# Mutating a minibinder against a Roadblock/LAMTOR2 domain

The target is a Roadblock/LAMTOR2 domain-containing protein from Deinococcales.

Target sequence: MDVRDILKDVAQIKGITAAAVVSLEGFVIESTSNGDAAVDLDFLGGVASSSATSAQSLIDAFGKGKMNHMMIEFDEGPVLMSTLGDFMLLTTLESAQDLGRVRFQLKKFLPQLSSALQA

Starting binder: SVEEEKKEIMEKLMEVKEELEAQGYSKKFVIGGMRAMVLRKESEVKNEELREFLRELLKELRAQ

Predicted structure:
């Protein structure tokens, strides 16, 4: 399966409103959403890359190794960022109440994405 | 034909490389853009020989 096909399956997880794969350099590889795709894709990639760099710097200050996951809770639901080698999977959720189940369901897709990306 | 498509892919890849280099981006960023182009193209292609070609390009780009 290629990245697009896997991402479509990820987006079908109940509670996910959007999903994207972004390189650490900020290039958006694929994205899908269930509605308002108002965010500029180049802007999304750049922001995700900058956010990951900042998070990694914080983790480096504590000597805790590599970032695996970052979750940011907004008024309109959380964003989950998961590291895949040289790439990241971004997902937006309807509600923080979905986070545990979504994270559990994502576990089977992360190896598939990593393989398709050659991460 | 498959060979014509391979040539078109290589032409586009070199265009990406040259454009990013002309803008002064680092080698790492240029390689990242090229990898992104190849990955996006793989999602558009169903022909197995072309997919293998794209996979080999990804291996080469990763090795740099």
């Amino acid at each position: 399966m290629d990245v697009r096909d896997i991402l479509k399956d990820v987006a079908q997880i109940k509670g996910i409103t959007a999903a994207a794969v972004v390189s650490l350099e900020g290039f958006v590889i694929e994205s899908t959403s269930n509605g308002d795709a108002a965010v500029d894709l180049d802007f999304l990639g750049g922001v995700a890359s900058s956010s990951a760099t900042s998070a990694q710097s914080l983790i480096d200050a504590f000597g805790k190794g590599k970032m695996n996951h970052m979750m940011i809770e907004f008024d309109e639901g959380p964003v989950l960022m998961s590291t895949l080698g040289d790439f990241m999977l971004l997902t937006t959720l309807e509600s923080a109440q979905d986070l545990g189940r979504v994270r559990f369901q994502l576990k089977k897709f992360l190896p598939q994405l990593s393989s398709a990306l050659q991460a | 034909s498959v060979e014509e498509e391979k040539k078109e892919i290589m032409e586009k890849l070199m265009e990406v490389k040259e454009e990013l280099e002309a803008q002064g981006y680092s080698k790492k960023f240029v390689i990242g853009g090229m990898r992104a182009m190849v990955l996006r193209k793989e999602s558009e292609v169903k022909n197995e020989e072309l997919r293998e070609f794209l996979r080999e390009l990804l291996k080469e780009l990763r090795a740099q």

All structures here were computed, so every effect on binding is a prediction rather than a measurement.

## The contact faces of helices 2 and 3

Trial 1 made the binder mutations Gly33Trp, Arg55Ile and Lys59Leu. In helix 2, Gly33 had grazed the target's Phe27. In helix 3, Arg55 had rested on the target's Ala116 and hydrogen-bonded to its backbone, while Lys59 had no steady partner. The variant was predicted to bind far worse, with no reliable pose. Isoleucine cannot make arginine's side-chain hydrogen bond, and tryptophan may have been too bulky for a glycine site.

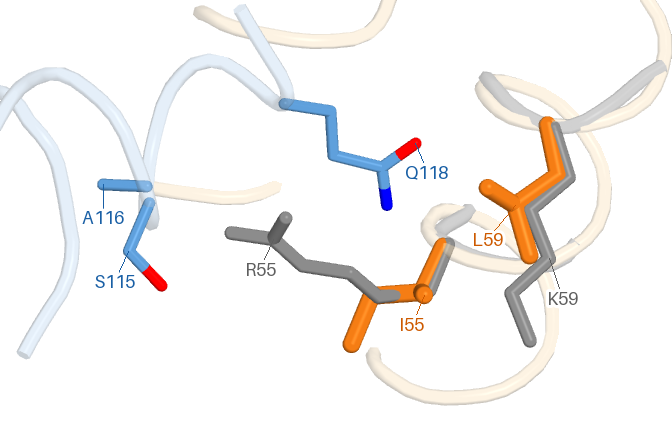
Arg55Ile and Lys59Leu overlaid on the earlier pose near target Ser115, Ala116 and Gln118, with old side chains gray, new ones orange and target residues blue. Throughout, dashed lines are the polar contacts of just the one model drawn; only those that persist from model to model count as bonds in the text.

Trial 2 tried Gly32Asn and Ala36Met in helix 2. Gly32 had brushed the target's Glu25 and Phe27, and Ala36 had packed against that same phenylalanine. With these installed, the binder was expected to be far inferior. It had no dependable placement, perhaps because larger side chains held the helix off the target's loop.

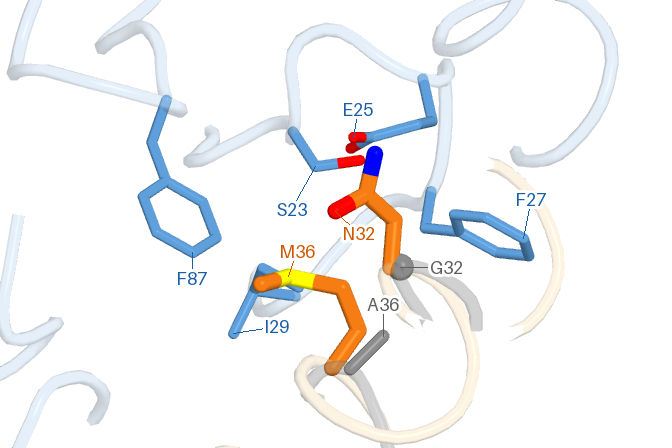
Ala36Met and Gly32Asn on the earlier pose, near target Glu25, Phe27 and Ile29.

Trial 3 combined Leu39Glu, Glu42Asp and Leu58Asp. Leu39 had nestled against the target's Ile29, Phe87 and Leu117, Glu42 had skimmed its Asp2, and Leu58 had no lasting contact. The predicted consequence was greatly weakened binding, without a clear pose. Burying a charge among three hydrophobic residues is costly, making Glu39 the likeliest culprit.

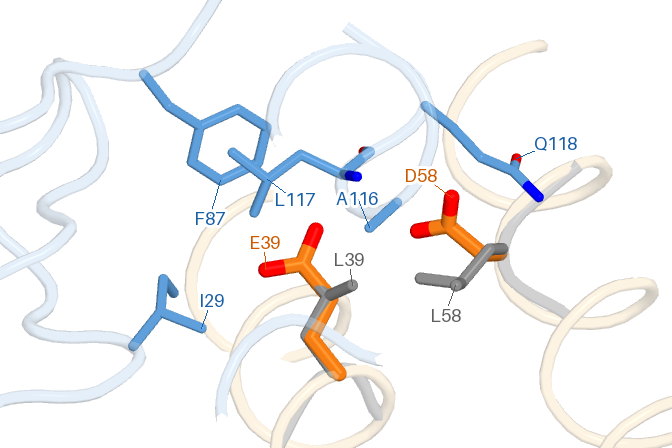
Leu39Glu and Leu58Asp on the earlier pose, near target Ile29, Phe87, Leu117 and Gln118.

Trial 4 introduced Phe29Met and Ser43Lys. Phe29 had lain against the target's Glu25 and Phe27, while Ser43 had touched its Arg4 and hydrogen-bonded to its Glu30. The pair severely impaired predicted binding, leaving the pose uncertain. Methionine lacks a flat ring for stacking, and lysine may have been repelled by the target's arginine.

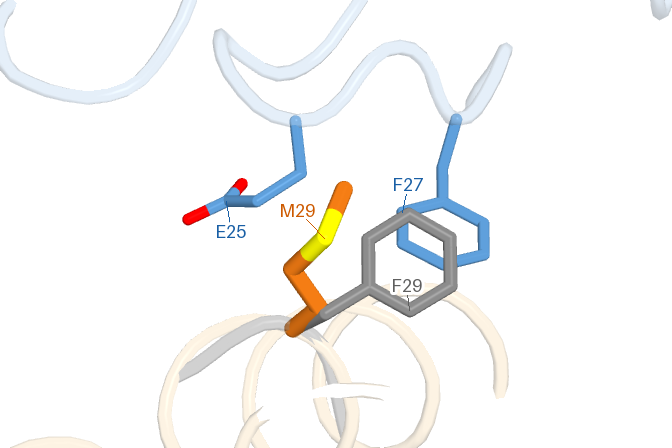
Phe29Met on the earlier pose, beside target Glu25 and Phe27.

Trial 5 changed helix 3 alone, with Arg55Met and Arg62Ser. These arginines had packed against the target's Ala116 and Gln118, respectively, and hydrogen-bonded to their backbones. Here's what the mutations did in the model: they lowered affinity sharply. No convincing complex emerged, suggesting that helix 3 relied on long hydrogen-bond donors to reach the target's C-terminal end.

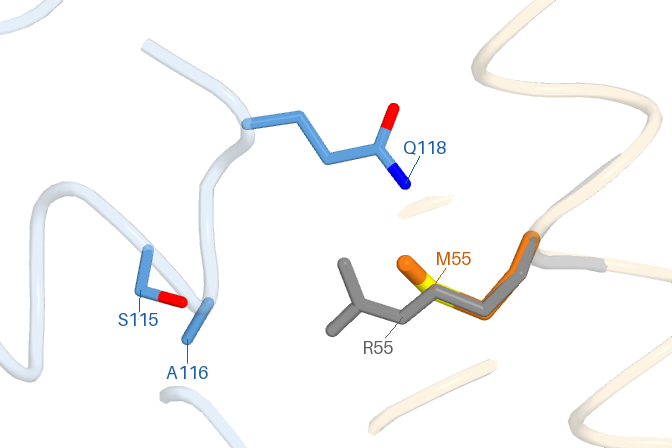
Arg55Met on the earlier pose, near target Ser115, Ala116 and Gln118.

Trial 6 brought together Phe29Leu, Ser43Asn and Leu58Lys. Phe29 had covered the target's Glu25 and Phe27, Ser43 had met its Arg4 and Glu30, and Leu58 had been unengaged. This variant was computed to bind far worse and found no settled position. Losing the aromatic ring was one plausible cause, though the three changes could not be separated.

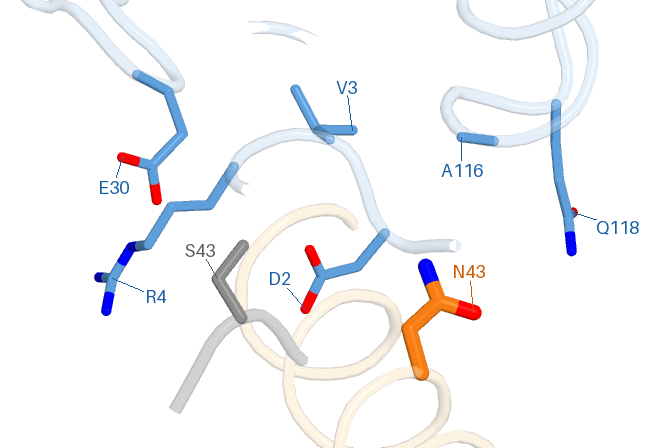
Ser43Asn on the earlier pose, near target Arg4 and Glu30.

Trial 7 made Lys28Gln, Arg35Ala and Ala36Trp. Lys28 had glanced off the target's Glu25, Arg35 had formed a salt bridge with its Asp86 and leaned on its Phe87, and Ala36 had sat against its Phe27. With all three in place, the modelled binder was much poorer, and its pose was unresolved. Alanine could not sustain the salt bridge, and tryptophan probably crowded a snug site.

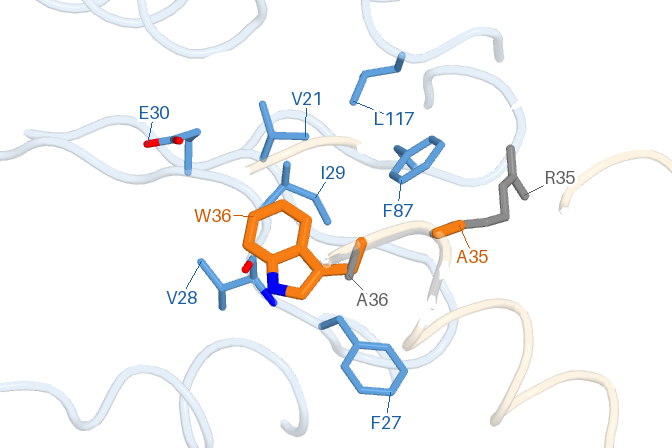
Ala36Trp and Arg35Ala on the earlier pose, near target Phe27, Ile29 and Phe87.

Trial 8 tested Phe29Asp, Ser43Phe and Arg55Lys. The original residues had contacted the target at Glu25 and Phe27, at Arg4 and Glu30, and at Ala116, respectively. The expected consequence was much weaker binding, with no trustworthy pose. Aspartate may have been repelled by the target's Glu25, while phenylalanine put bulk where a small polar residue had fitted.

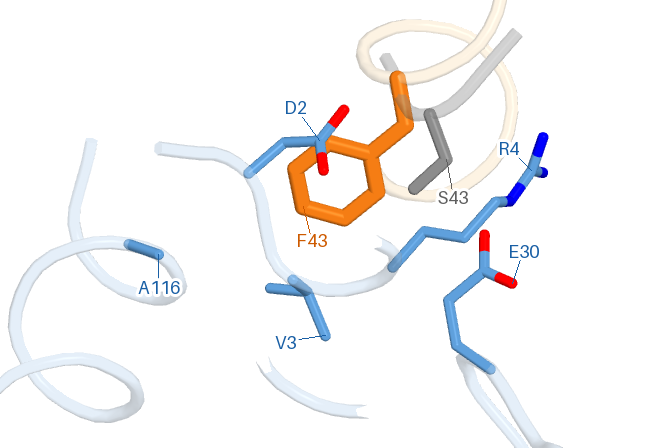
Ser43Phe near target Asp2, Arg4 and Glu30.

## Helix 2 along the target's loop and strands

Trial 9 paired Lys28Leu with Gly32Arg. Both original residues had lightly touched the target's Glu25, and Gly32 had also approached its Phe27. The mutations probably impaired binding badly, as the prediction gave no firm pose. Arginine might complement a glutamate, but there may have been too little room for it at position 32.

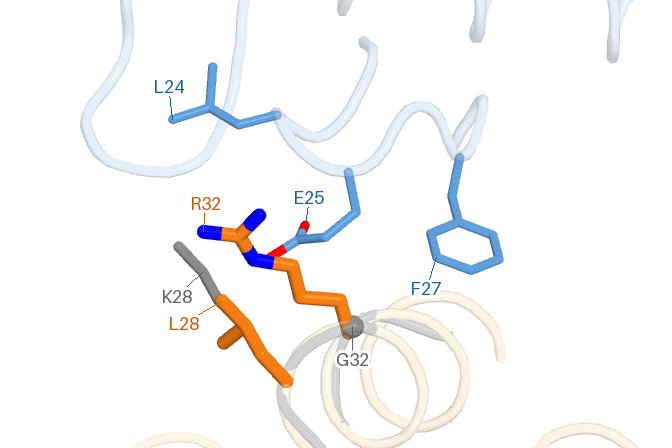
Gly32Arg and Lys28Leu on the earlier pose, near target Leu24, Glu25 and Phe27.

Trial 10 combined Gly32Ser and Ser43Asn. Gly32 had made only slight contact with the target's Glu25 and Phe27, while Ser43 had packed against its Arg4 and bonded to its Glu30. Here the mutations raised predicted affinity greatly, and the variant became the current lead.

Ser32 hydrogen-bonded to the target's Ser23 and Glu25 and fitted against Glu25 and Phe27. Asn43 kept the old contacts and added a hydrogen bond to the backbone of the target's Arg4. Neither mutation was tested alone, but serine seemed well suited to position 32, offering a hydroxyl with very little bulk.

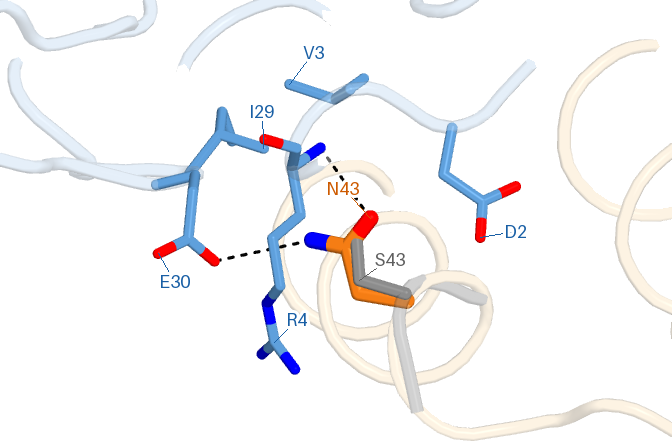
Ser43Asn near target Arg4, Ile29 and Glu30.

## The interface near the target's termini

Trial 11 added Glu42Tyr and Lys59Arg. In the current lead, Glu42 had grazed the target's Asp2 and Ala116, and Lys59 had a backbone hydrogen bond with its Gln118. The variant was predicted to bind far worse.

Tyr42 packed against the target's Ala119, while Arg59 found no steady partner. Elsewhere, Arg35 lost its packing on the target's Phe87, Leu39 came away from its Leu117, and Asn43 lost the bond to its Arg4 backbone. The tyrosine may have gained a peripheral contact by displacing central ones.

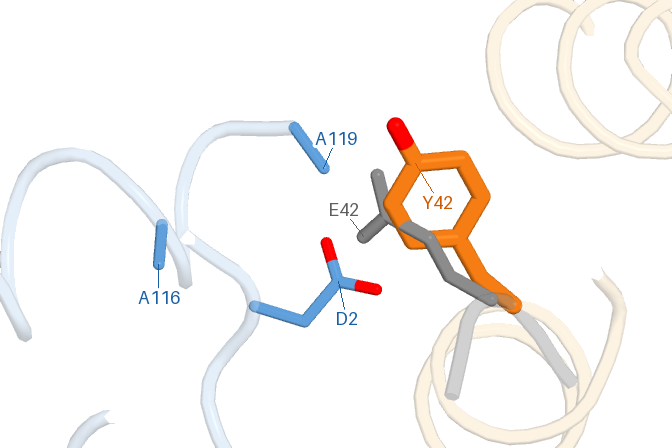
Glu42Tyr near target Asp2, Ala116 and Ala119.

Trial 12 made Asn43Ser, Leu58Asn and Lys59Arg. Asn43 had hydrogen-bonded to the target's Arg4 backbone and Glu30. By now Leu58 had been resting on the target's Gln118, with which Lys59 had its backbone bond. With these installed, the binder was predicted to be superior, and it became the current lead.

Asn58 stayed against the target's Gln118 and hydrogen-bonded to its Leu117 backbone, which Arg35 now also reached. Ser43 kept only the packing on the target's Arg4, and Arg59 scarcely met its Gln118. The new backbone bonds may have outweighed those lost. The result also suggested that Asn43 had been dispensable, and that Tyr42 rather than Arg59 had been the trouble in trial 11.

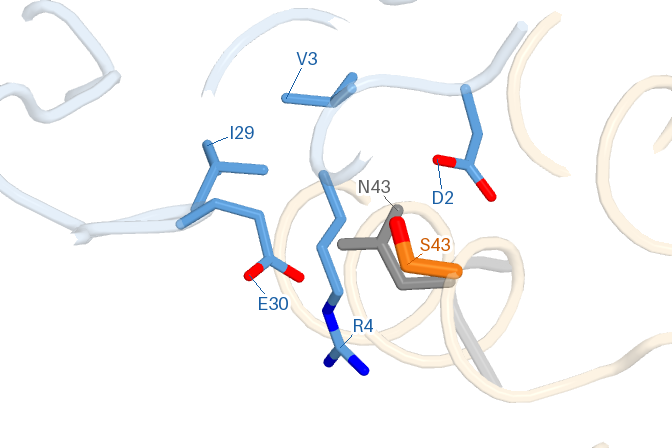
Asn43Ser near target Arg4, Ile29 and Glu30.

Trial 13 tried Lys12Glu and Glu44Asp. Lys12, in helix 1, had no regular contact with the target, and Glu44 had just brushed its Arg4. The computed consequence was roughly preserved binding, so the current lead stayed. Asp44 formed a salt bridge with the target's Arg4, Arg59 gained a backbone hydrogen bond with its Gln118, and Glu12 remained unengaged. The contacts did not explain why no benefit followed.

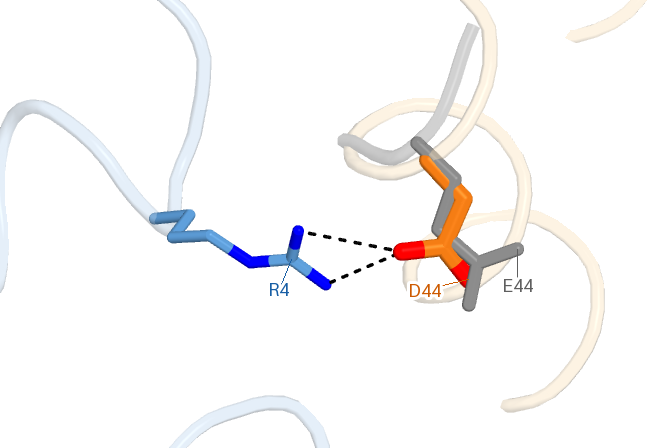
Glu44Asp beside target Arg4.

## Contacts with the target's Phe27, Gln118 and Arg4

Trial 14 introduced Phe29Leu and Arg62Glu. Phe29 had packed against the target's Glu25 and Phe27, and Arg62 had lain along its Gln118, bonding to the backbone. The pair heavily impaired modelled binding, and no credible pose remained. Leucine gave up the ring, while glutamate cannot donate a hydrogen bond to a backbone carbonyl, so either could have been responsible.

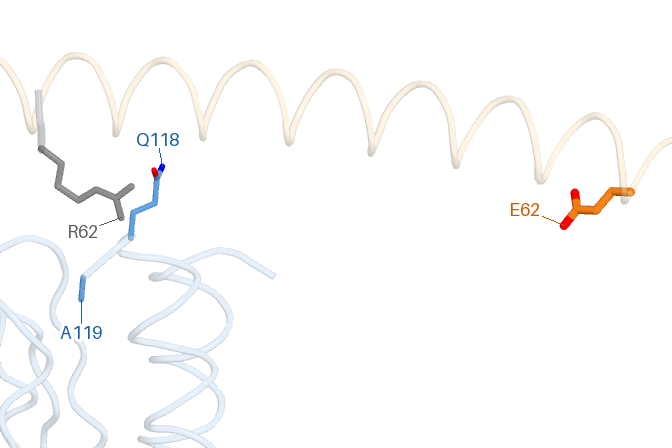
Arg62Glu on the earlier pose, near target Gln118 and Ala119.

Trial 15 made Leu20Tyr, Phe29Tyr and Ser32Thr. Leu20 had skimmed the target's Phe27, Phe29 and Ser32 had packed against its Glu25 and Phe27, and Ser32 had hydrogen-bonded to its Ser23 and Glu25. Here's what the changes did: they lowered expected affinity steeply.

Both tyrosines packed on the target's Phe27, and Thr32 kept the bond to its Glu25 but lost the one to its Ser23. Lys28 took over the salt bridge to the target's Asp86 from Arg35, while Ser43 and Arg59 gained hydrogen bonds with its Glu30 and Gln118, respectively. The added bulk may have nudged helix 2 into a poorer position, though the contacts only partly explained so large a drop.

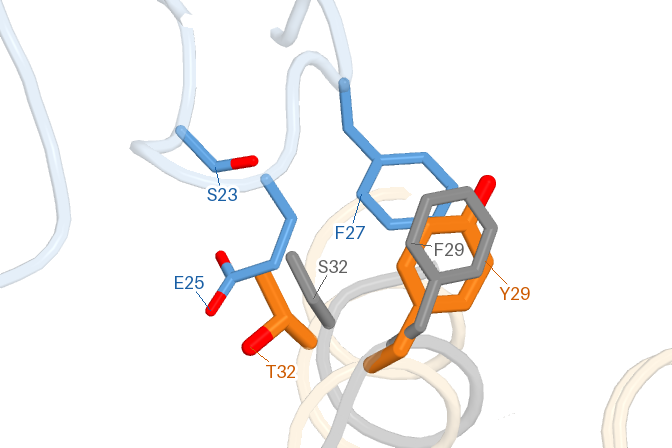
Ser32Thr and Phe29Tyr near target Ser23, Glu25 and Phe27.

Trial 16 combined Ser32Met and Leu39Pro. Ser32 had hydrogen-bonded to the target's Ser23 and Glu25, and Leu39 had filled the patch formed by its Ile29, Phe87 and Leu117. The variant was computed to bind far worse, without a definite pose. Methionine removed the hydroxyl, and proline likely disrupted helix 2 at its main hydrophobic contact.

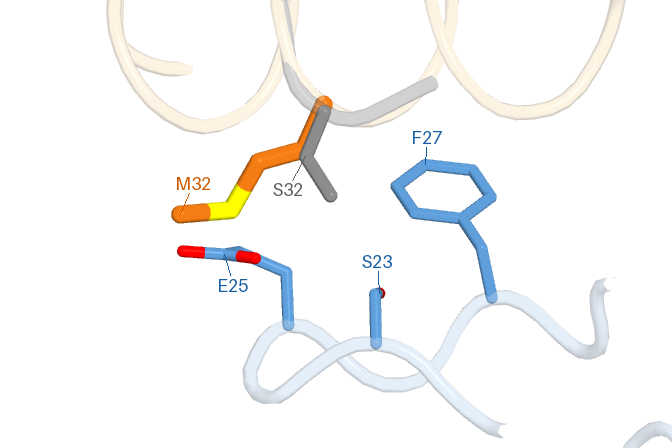
Ser32Met on the earlier pose, near target Ser23, Glu25 and Phe27.

Trial 17 paired Tyr25Gln with Glu44Asp. Tyr25, in a binder loop, had no steady contact with the target, and Glu44 had only grazed its Arg4. With both installed, the binder was predicted to be superior and became the current lead.

Asp44 again formed a salt bridge with the target's Arg4, and Ser43 gained a backbone hydrogen bond with that residue. The shorter acid may have been better placed for the pairing, but it had brought no net gain in trial 13. Either Gln25, which made no lasting contact, helped indirectly, or Glu12 had masked a benefit earlier.

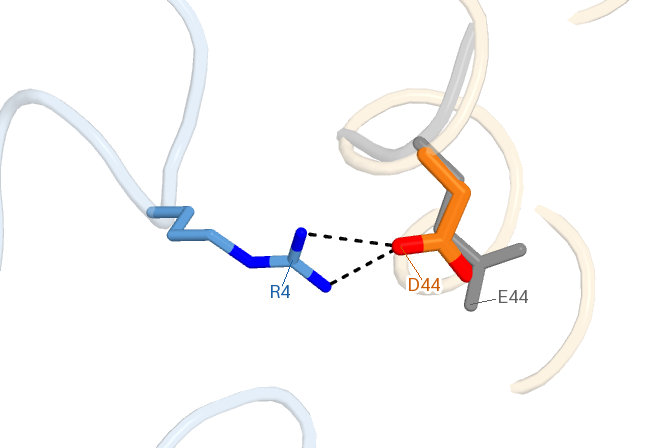
Glu44Asp next to target Arg4.

## What this target wants from a binder

The design from trial 17 was the best overall, with a confidently modelled interface and far better predicted binding than the start. It carried Tyr25Gln, Gly32Ser, Glu44Asp, Leu58Asn and Lys59Arg, with position 43 back at serine.

Final binder: SVEEEKKEIMEKLMEVKEELEAQGQSKKFVISGMRAMVLRKESDVKNEELREFLRELNRELRAQ

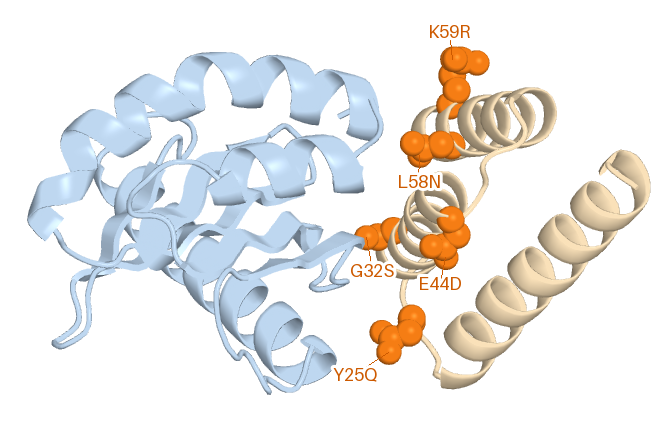
The final complex, with the target pale blue, the binder pale orange and side chains that differ from the start as orange spheres.

Because mutations always came in groups, the preferences at single positions are inferences. On helix 2, the predictions favor phenylalanine at 29 and alanine at 36 against the target's Phe27, a small hydroxyl-bearing serine at 32 for its Ser23 and Glu25, and hydrophobic leucine at 39 for its Ile29, Phe87 and Leu117. Around these, they favor Arg35 pairing with the target's Asp86, a compact polar residue at 43, and Asp44 facing its Arg4. Arg40 and Arg51, never mutated, held the target's Val28 backbone and Asp2, respectively.

On helix 3, the predictions favor polar side chains that can hydrogen-bond, with Arg55, Asn58 and Arg62 gathered around the target's Leu117 and Gln118. They weigh against extra bulk at 33, 36 or 42, anything larger than serine at 32, a charge or proline at 39, and replacing Phe29 or the arginines at 35, 55 and 62.